The target was cytochrome c oxidase assembly factor 6: MGLLSSLGLSSPAPAPPKTTAPDRTTRAKCWESRDLFFTCLDNNQILDSIKDANLAGKKCGSQLKAFERDCASSWVEYFKKRRVQEHKKAQLLAQMEAEGGQQLTAISSEPVSK

The starting design was a 63-residue minibinder: GKKFKYFLKKIKKYLEKNPSKKAQIMLEFIEEMAEPIEKAESEEEEEDMAEAFIDQMKEDLKQ

Structure prediction before any mutation:
């Protein structure tokens, strides 16, 4: 049984990793599958794949299966939640800037005097 | 694990000492993301997720 890379761990790590991220060649595969799934979500205008799990499964089911295959389930849930929370953070920061004295309207996208 | 909890304690204390609307937004983000990290099914996964989260927070605080 030995050192067979049976499940897509095809990239050998010949040197001891001192400065790299944790020695998990599957991380690169996980992140690739994550990006494909999130791109599918973007193309289908789905932000929250947790709340809209049925729609995400219908529109992006094959990408979701790959994401779940290539990442540990904890990472899958972490990335799904982080996508939503990053969007919320961006909205709140934009709101803060609007409250800081700039008017944000569709017509008045030009900066007003500071 | 222990490294993640220590990070949370230090960053919350820092943000509480430097109150602002931005600090409040960052505290909410930290609290929302702590839950999935603490729900990791193994200690190794928690440590990996915490490391990624800590790196993200450091970048956010540079601004």
């Amino acid at each position: 049984m030995g050192l067979l890379s049976s499940l897509g761990l095809s990239s050998p790590a010949p040197a001891p990793p001192k400065t790299t991220a944790p020695d998990r060649t599957t991380r690169a595969k996980c992140w690739e599958s994550r990006d494909l799934f999130f791109t599918c979500l973007d193309n289908n205008q789905i932000l929250d794949s947790i709340k809209d799990a049925n729609l995400a499964g219908k529109k992006c089911g094959s990408q979701l299966k790959a994401f779940e295959r290539d990442c540990a389930s904890s990472w899958v849930e972490y990335f799904k939640k982080r996508r939503v929370q990053e969007h919320k953070k961006a909205q709140l920061l934009a709101q803060m800037e609007a409250e800081g004295g700039q008017q944000l309207t569709a017509i008045s996208s030009e900066p007003v005097s500071k | 694990g222990k490294k993640f909890k220590y990070f949370l304690k230090k960053i919350k204390k820092y943000l509480e000492k430097n109150p602002s609307k931005k600090a409040q937004i960052m505290l909410e983000f930290i609290e929302e993301m702590a839950e999935p990290i603490e729900k990791a099914e193994s200690e190794e996964e928690e440590e990996d997720m915490a490391e990624a989260f800590i790196d993200q927070m450091k970048e956010d605080l540079k601004q």

The site was a largely helical surface of the target, running from aromatic W75 and Y78, past basic K81, R82 and K89, to hydrophobic L92, L93 and M96. The binder's second helix lay along this stretch, while its third covered W75 and reached target R27. Below, residues numbered above 63 are the target's, and lower numbers are the binder's unless marked otherwise.

All structures and binding effects here were computed, not measured. Each variant was built on and compared with the baseline, the best design up to that point.

## Variant 1

P36→T with D48→V came out behind the starting design in the prediction. T36 added a hydrogen bond to K81, but V48, though still against W75, could not keep aspartate's salt bridge to target R27. The E35–K81 salt bridge and E45–S74 hydrogen bond also disappeared, so the polar losses probably outweighed the gain.

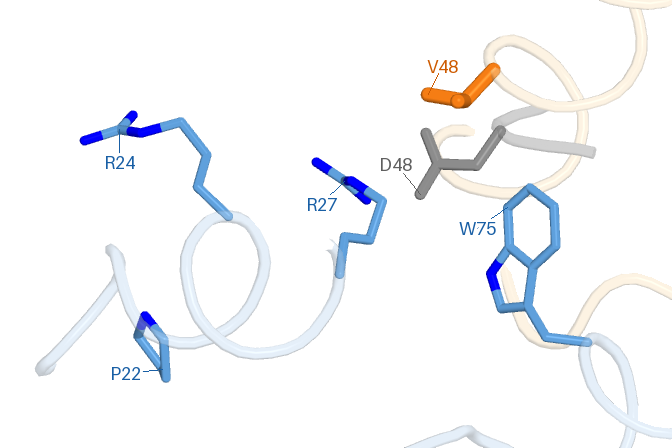
D48→V is shown near target R27 and W75, with the old side chain gray, the new one orange and target residues blue. Each close-up shows one of several predicted models, with close polar atoms joined by dashes; the text counts only contacts that most of the models share.

## Variant 2

P36→I, A40→I, D48→E and M49→A left predicted binding essentially unchanged. The binder shifted, with I36 still against Y78 and K81 and I40 only grazing the target. E48 kept the bridge to target R27 but left W75, while the smaller A49 still reached W75 and Y78. These largely preserved contacts may explain the tie, and the baseline stayed.

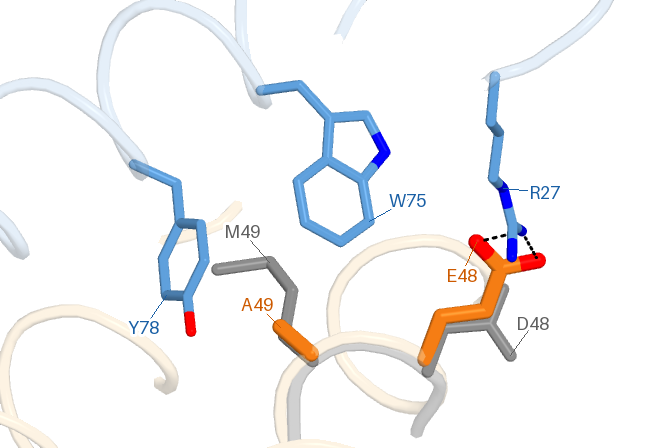
D48→E and M49→A are overlaid near target R27, W75 and Y78.

## Variant 3

F29→H, A40→N, E45→I and D48→M were together predicted to be very harmful. No reliable binding arrangement emerged. The substitutions removed the phenylalanine lying along Q85, E86 and K89 and the acids that bonded to S74 and target R27, but their effects could not be separated.

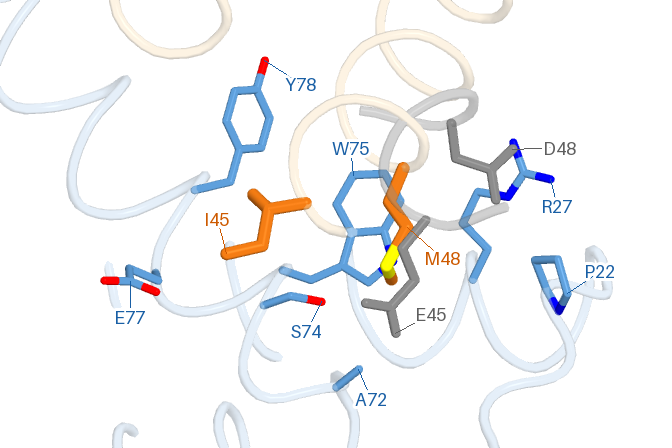
D48→M and E45→I appear near target R27, S74 and W75.

## Variant 4

F29→R, E32→K, E45→V and A52→D came out ahead in the prediction, and all were carried into the new baseline. Where alanine had touched W75, D52 formed a hydrogen bond to Y78 and a salt bridge to R82. V45 traded a hydrogen bond to S74 for nonpolar contact with W75. As the binder repositioned, loop residue E41 engaged the backbone of S73 and S74.

These gains plausibly outweighed the losses: R29 kept only Q85 of phenylalanine's partners, and K32 gave up the salt bridge to K81 while retaining a backbone hydrogen bond.

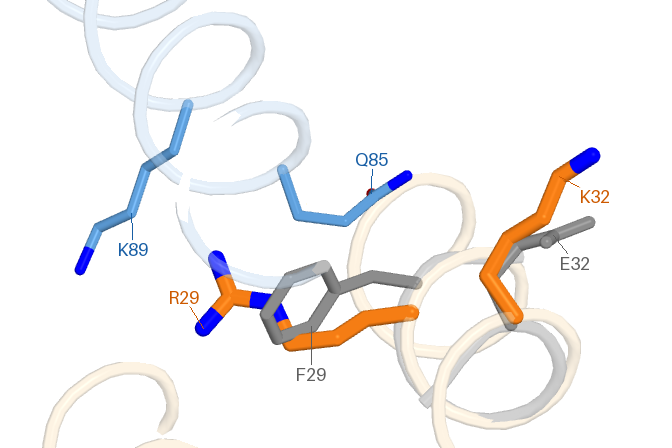
F29→R and E32→K are overlaid near target Q85 and K89.

## Variant 5

With K21→Y and D48→E, predicted binding was improved, and both substitutions joined the baseline. Lysine had rested against L92, whereas Y21 lay against M96 and hydrogen-bonded to E99, a pairing suited to a nonpolar ring with a polar tip. The longer E48 settled against W75, which aspartate had only brushed. Either could have supplied the gain. Meanwhile, I25 regained K89 and L93, and R29 left Q85 to sit near the similarly charged K89.

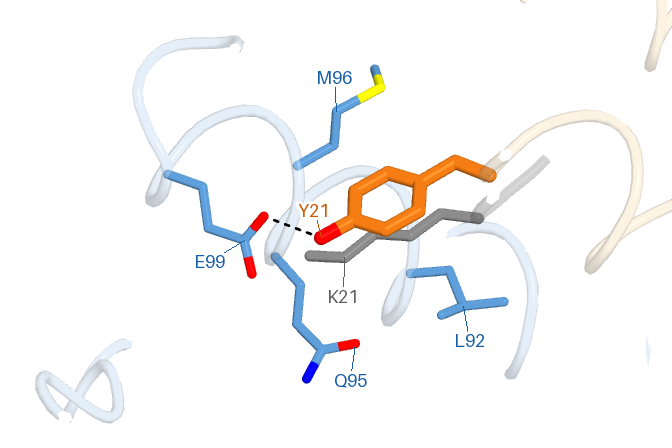
K21→Y is overlaid near target L92, M96 and E99.

## Variant 6

R29→Y and P36→I were predicted to destabilize the complex greatly. Y29 removed the like-charge pairing and covered Q85, E86 and K89, but I36 lost proline's contact with E77. The binder moved, and E41 lost its hydrogen bonds to S73. The local gain may have cost the fit farther along the site.

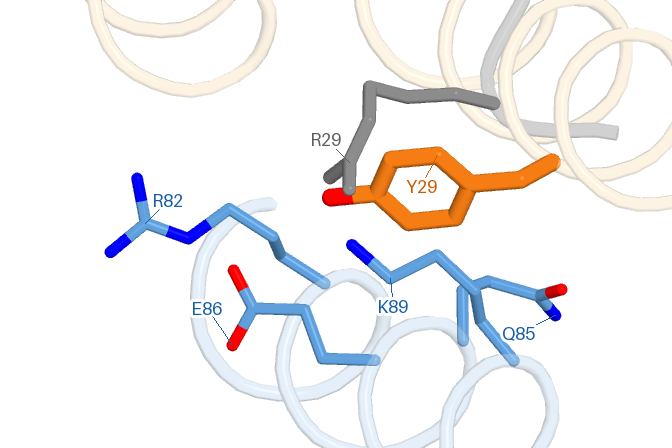
R29→Y is shown near target Q85, E86 and K89.

## Variant 7

Y21→H, E28→L, M33→S and D52→Q fell far behind in the prediction, yielding no dependable model of the complex. The acids that had bridged to K88 and R82 were neutralized, and serine was probably too short to span Y78, K81, R82 and Q85 as M33 had. With Y21 also replaced, no single cause stood out.

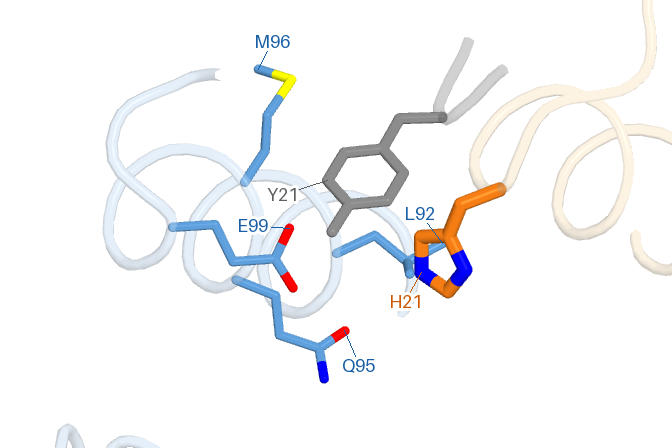
Y21→H is placed on the earlier complex near target M96 and E99.

## Variant 8

I37→L, E41→H, E48→I and M49→L sharply reduced predicted binding, and the binder could not be placed with confidence. All the replaced residues had contacted the stretch from A72 to Y78. Losing the E41 carboxylate while reshaping the cover over W75 and Y78 may have undone this end of the interface.

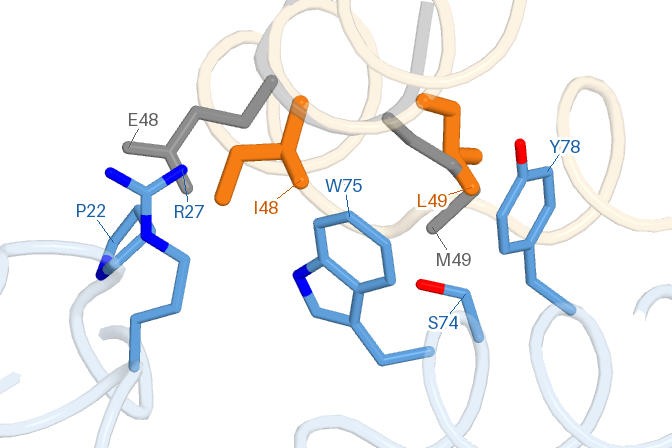
E48→I and M49→L are placed on the earlier complex near target S74, W75 and Y78.

## Variant 9

The combination of Y21→P, A40→M, F53→L and E59→D was predicted to be very harmful. Its binding arrangement was uncertain. Proline lacked tyrosine's reach toward M96 and E99 and can distort a helix, while leucine replaced an aromatic neighbor of Y78. Those seemed likelier causes than the changes at A40 and E59, which had scarcely met the target.

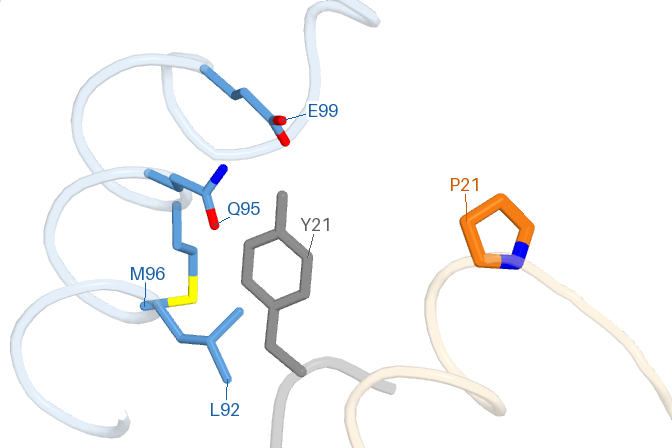
Y21→P is placed on the earlier complex near target M96 and E99.

## Variant 10

Predicted binding was reduced by E35→D with P36→L. Aspartate kept the charge but lost the salt bridge to K81, presumably because it was a methylene shorter. L36 gained S74 and retained E77 and Y78, but it too left K81.

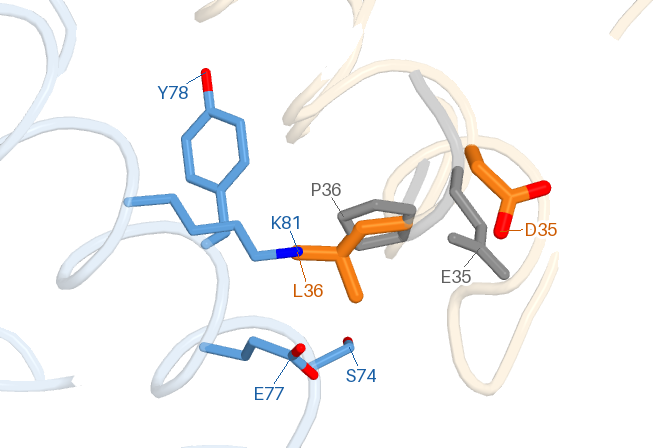
P36→L and E35→D are overlaid near target S74, E77, Y78 and K81.

## Variant 11

R29→Y paired with M49→A came out far behind in the prediction, with no trustworthy placement. Alanine removed most of a side chain that had covered S74, W75 and Y78. That truncation had been tolerated in variant 2, however, so the tyrosine or the altered surroundings may have mattered.

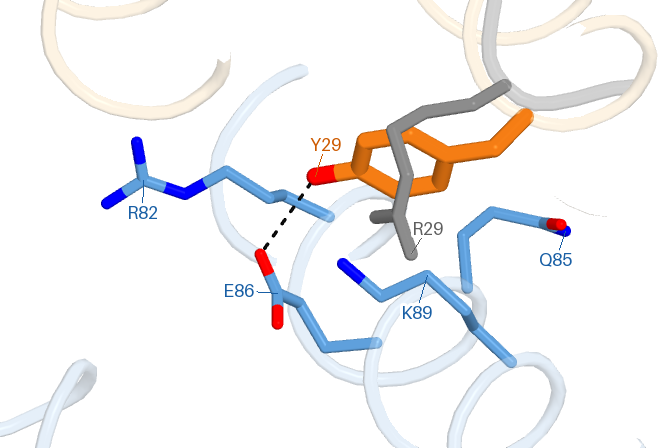
R29→Y appears beside target R82, Q85, E86 and K89.

## Variant 12

R29→Y with E47→K was predicted to destabilize the complex severely. Y29 hydrogen-bonded to E86, but the binder shifted, separating F53 from Y78 and Q56 from R82. Position 47 made no lasting target contact before or after. Suspicion therefore fell on the tyrosine, although the charge reversal could have acted indirectly.

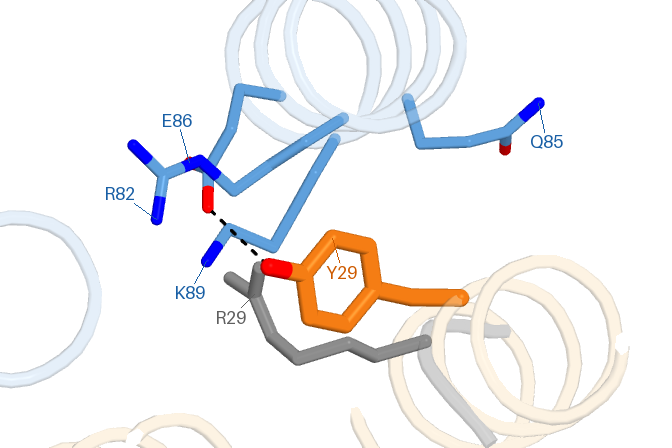
R29→Y is overlaid near target R82, Q85, E86 and K89.

## Variant 13

E48→Q and D52→E, though chemically conservative, greatly reduced predicted binding. Q48 only skimmed W75. E52 kept the R82 salt bridge but lost the hydrogen bond to Y78, and the F53–Y78 backbone hydrogen bond and Q56–R82 contact went too. Aspartate's shorter reach may have let it serve both partners without disturbing its neighbors.

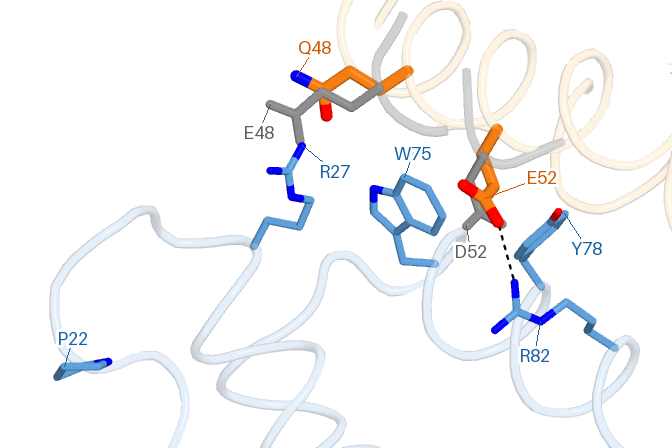
D52→E and E48→Q are shown near target W75, Y78 and R82.

## Variant 14

P36→I and D60→L put the design far behind in the prediction. I36 added S74 to proline's partners, but L60 lost the salt bridge to K89 and found no replacement. In the altered arrangement, I25 left L93 and M33 left K81. Since I36 had been tolerated in variant 2, the missing acid was a plausible contributor.

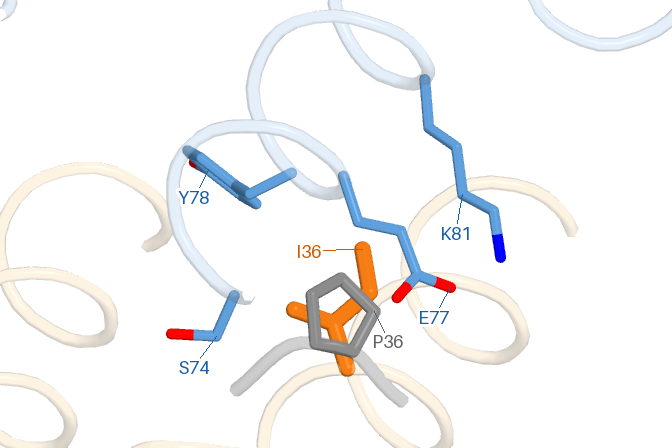
P36→I is overlaid near target S74, E77, Y78 and K81.

## Variant 15

E28→Q with E41→N was predicted to be harmful. Neutral Q28 lost the salt bridge to K88. The shorter N41 still hydrogen-bonded to S74 but no longer reached A72 or S73, and F53 lost its packing against Y78. Amides seemed to be incomplete substitutes for these acids.

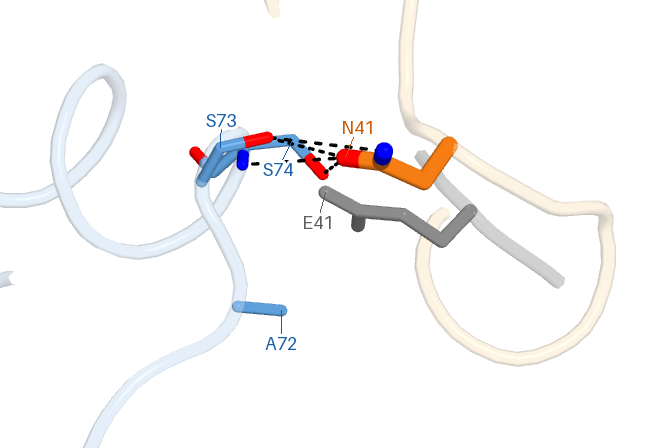
E41→N is shown near target A72, S73 and S74.

## Variant 16

Y21→W, I25→G, K32→A and E35→F strongly reduced predicted binding. The binder shifted, and neither W21 nor G25 held the target, leaving the former contacts around L92, L93 and M96 unmade. Glycine may also have loosened the helix. A32 kept its backbone hydrogen bond to K81, while F35 exchanged the K81 salt bridge for contact with E77.

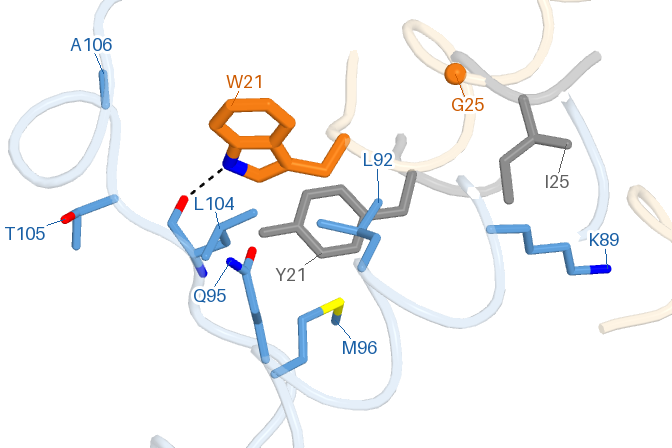
Y21→W and I25→G appear near target K89, L92 and M96.

## Variant 17

Y21→W, E28→T, E48→V and Q63→Y came out behind in the prediction. W21 lay against L93 and M96 but lost the hydrogen bond to E99, and T28 met Q85 instead of bridging to K88. V48 still touched W75, and Y63 reached K89. The added packing apparently did not repay the lost polar bonds.

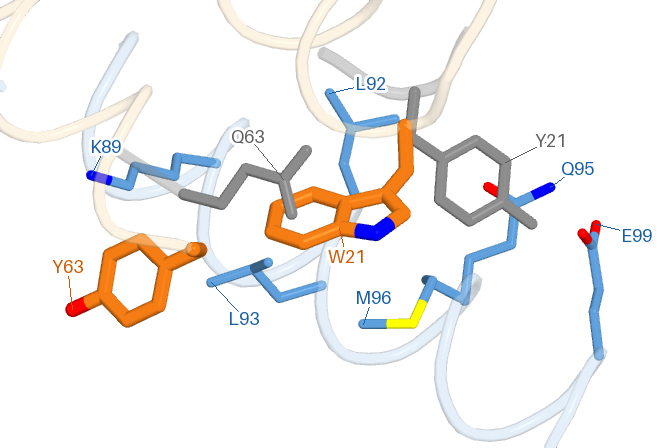
Y21→W and Q63→Y are shown near target K89, L93, M96 and E99.

## The design and its site

Variant 5 was the best overall, far ahead of the start in predicted binding and with a confidently modelled interface. It carried K21→Y, F29→R, E32→K, E45→V, D48→E and A52→D.

Its sequence was: GKKFKYFLKKIKKYLEKNPSYKAQIMLERIEKMAEPIEKAESEEVEEEMAEDFIDQMKEDLKQ

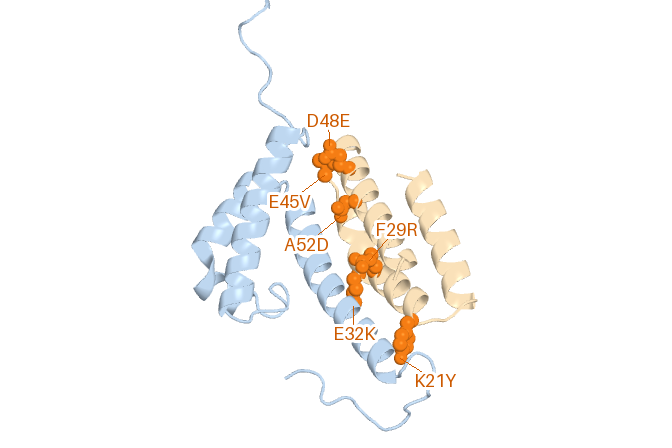
The final complex is shown with the target pale blue, the binder pale orange and side chains that differ from the start as orange spheres.

Because substitutions always came in groups, preferences at single positions remained inferences. The predictions favored nonpolar cover for target W75 and Y78, supplied by M33, P36, I37, V45, M49 and F53, with E48 also lying against W75. At the other end, they favored hydrophobic I25 against L92 and L93, and a tyrosine at 21 that could meet both M96 and E99.

Between these patches, the predictions favored acids of suitable length facing the target's basic residues: E28 for K88, E35 for K81, D52 for R82 and Y78, and D60 for K89. Glutamate at 41 suited the backbone and hydroxyls of S73 and S74.

They disfavored variants that neutralized or resized those acids, cut back I25 or M33, or replaced Y21. No variant replacing P36 came out ahead, and every one with tyrosine at 29 fell far behind, despite relieving a like-charge pairing. Overall, the predictions favored keeping the whole interface seated over adding contacts at one position.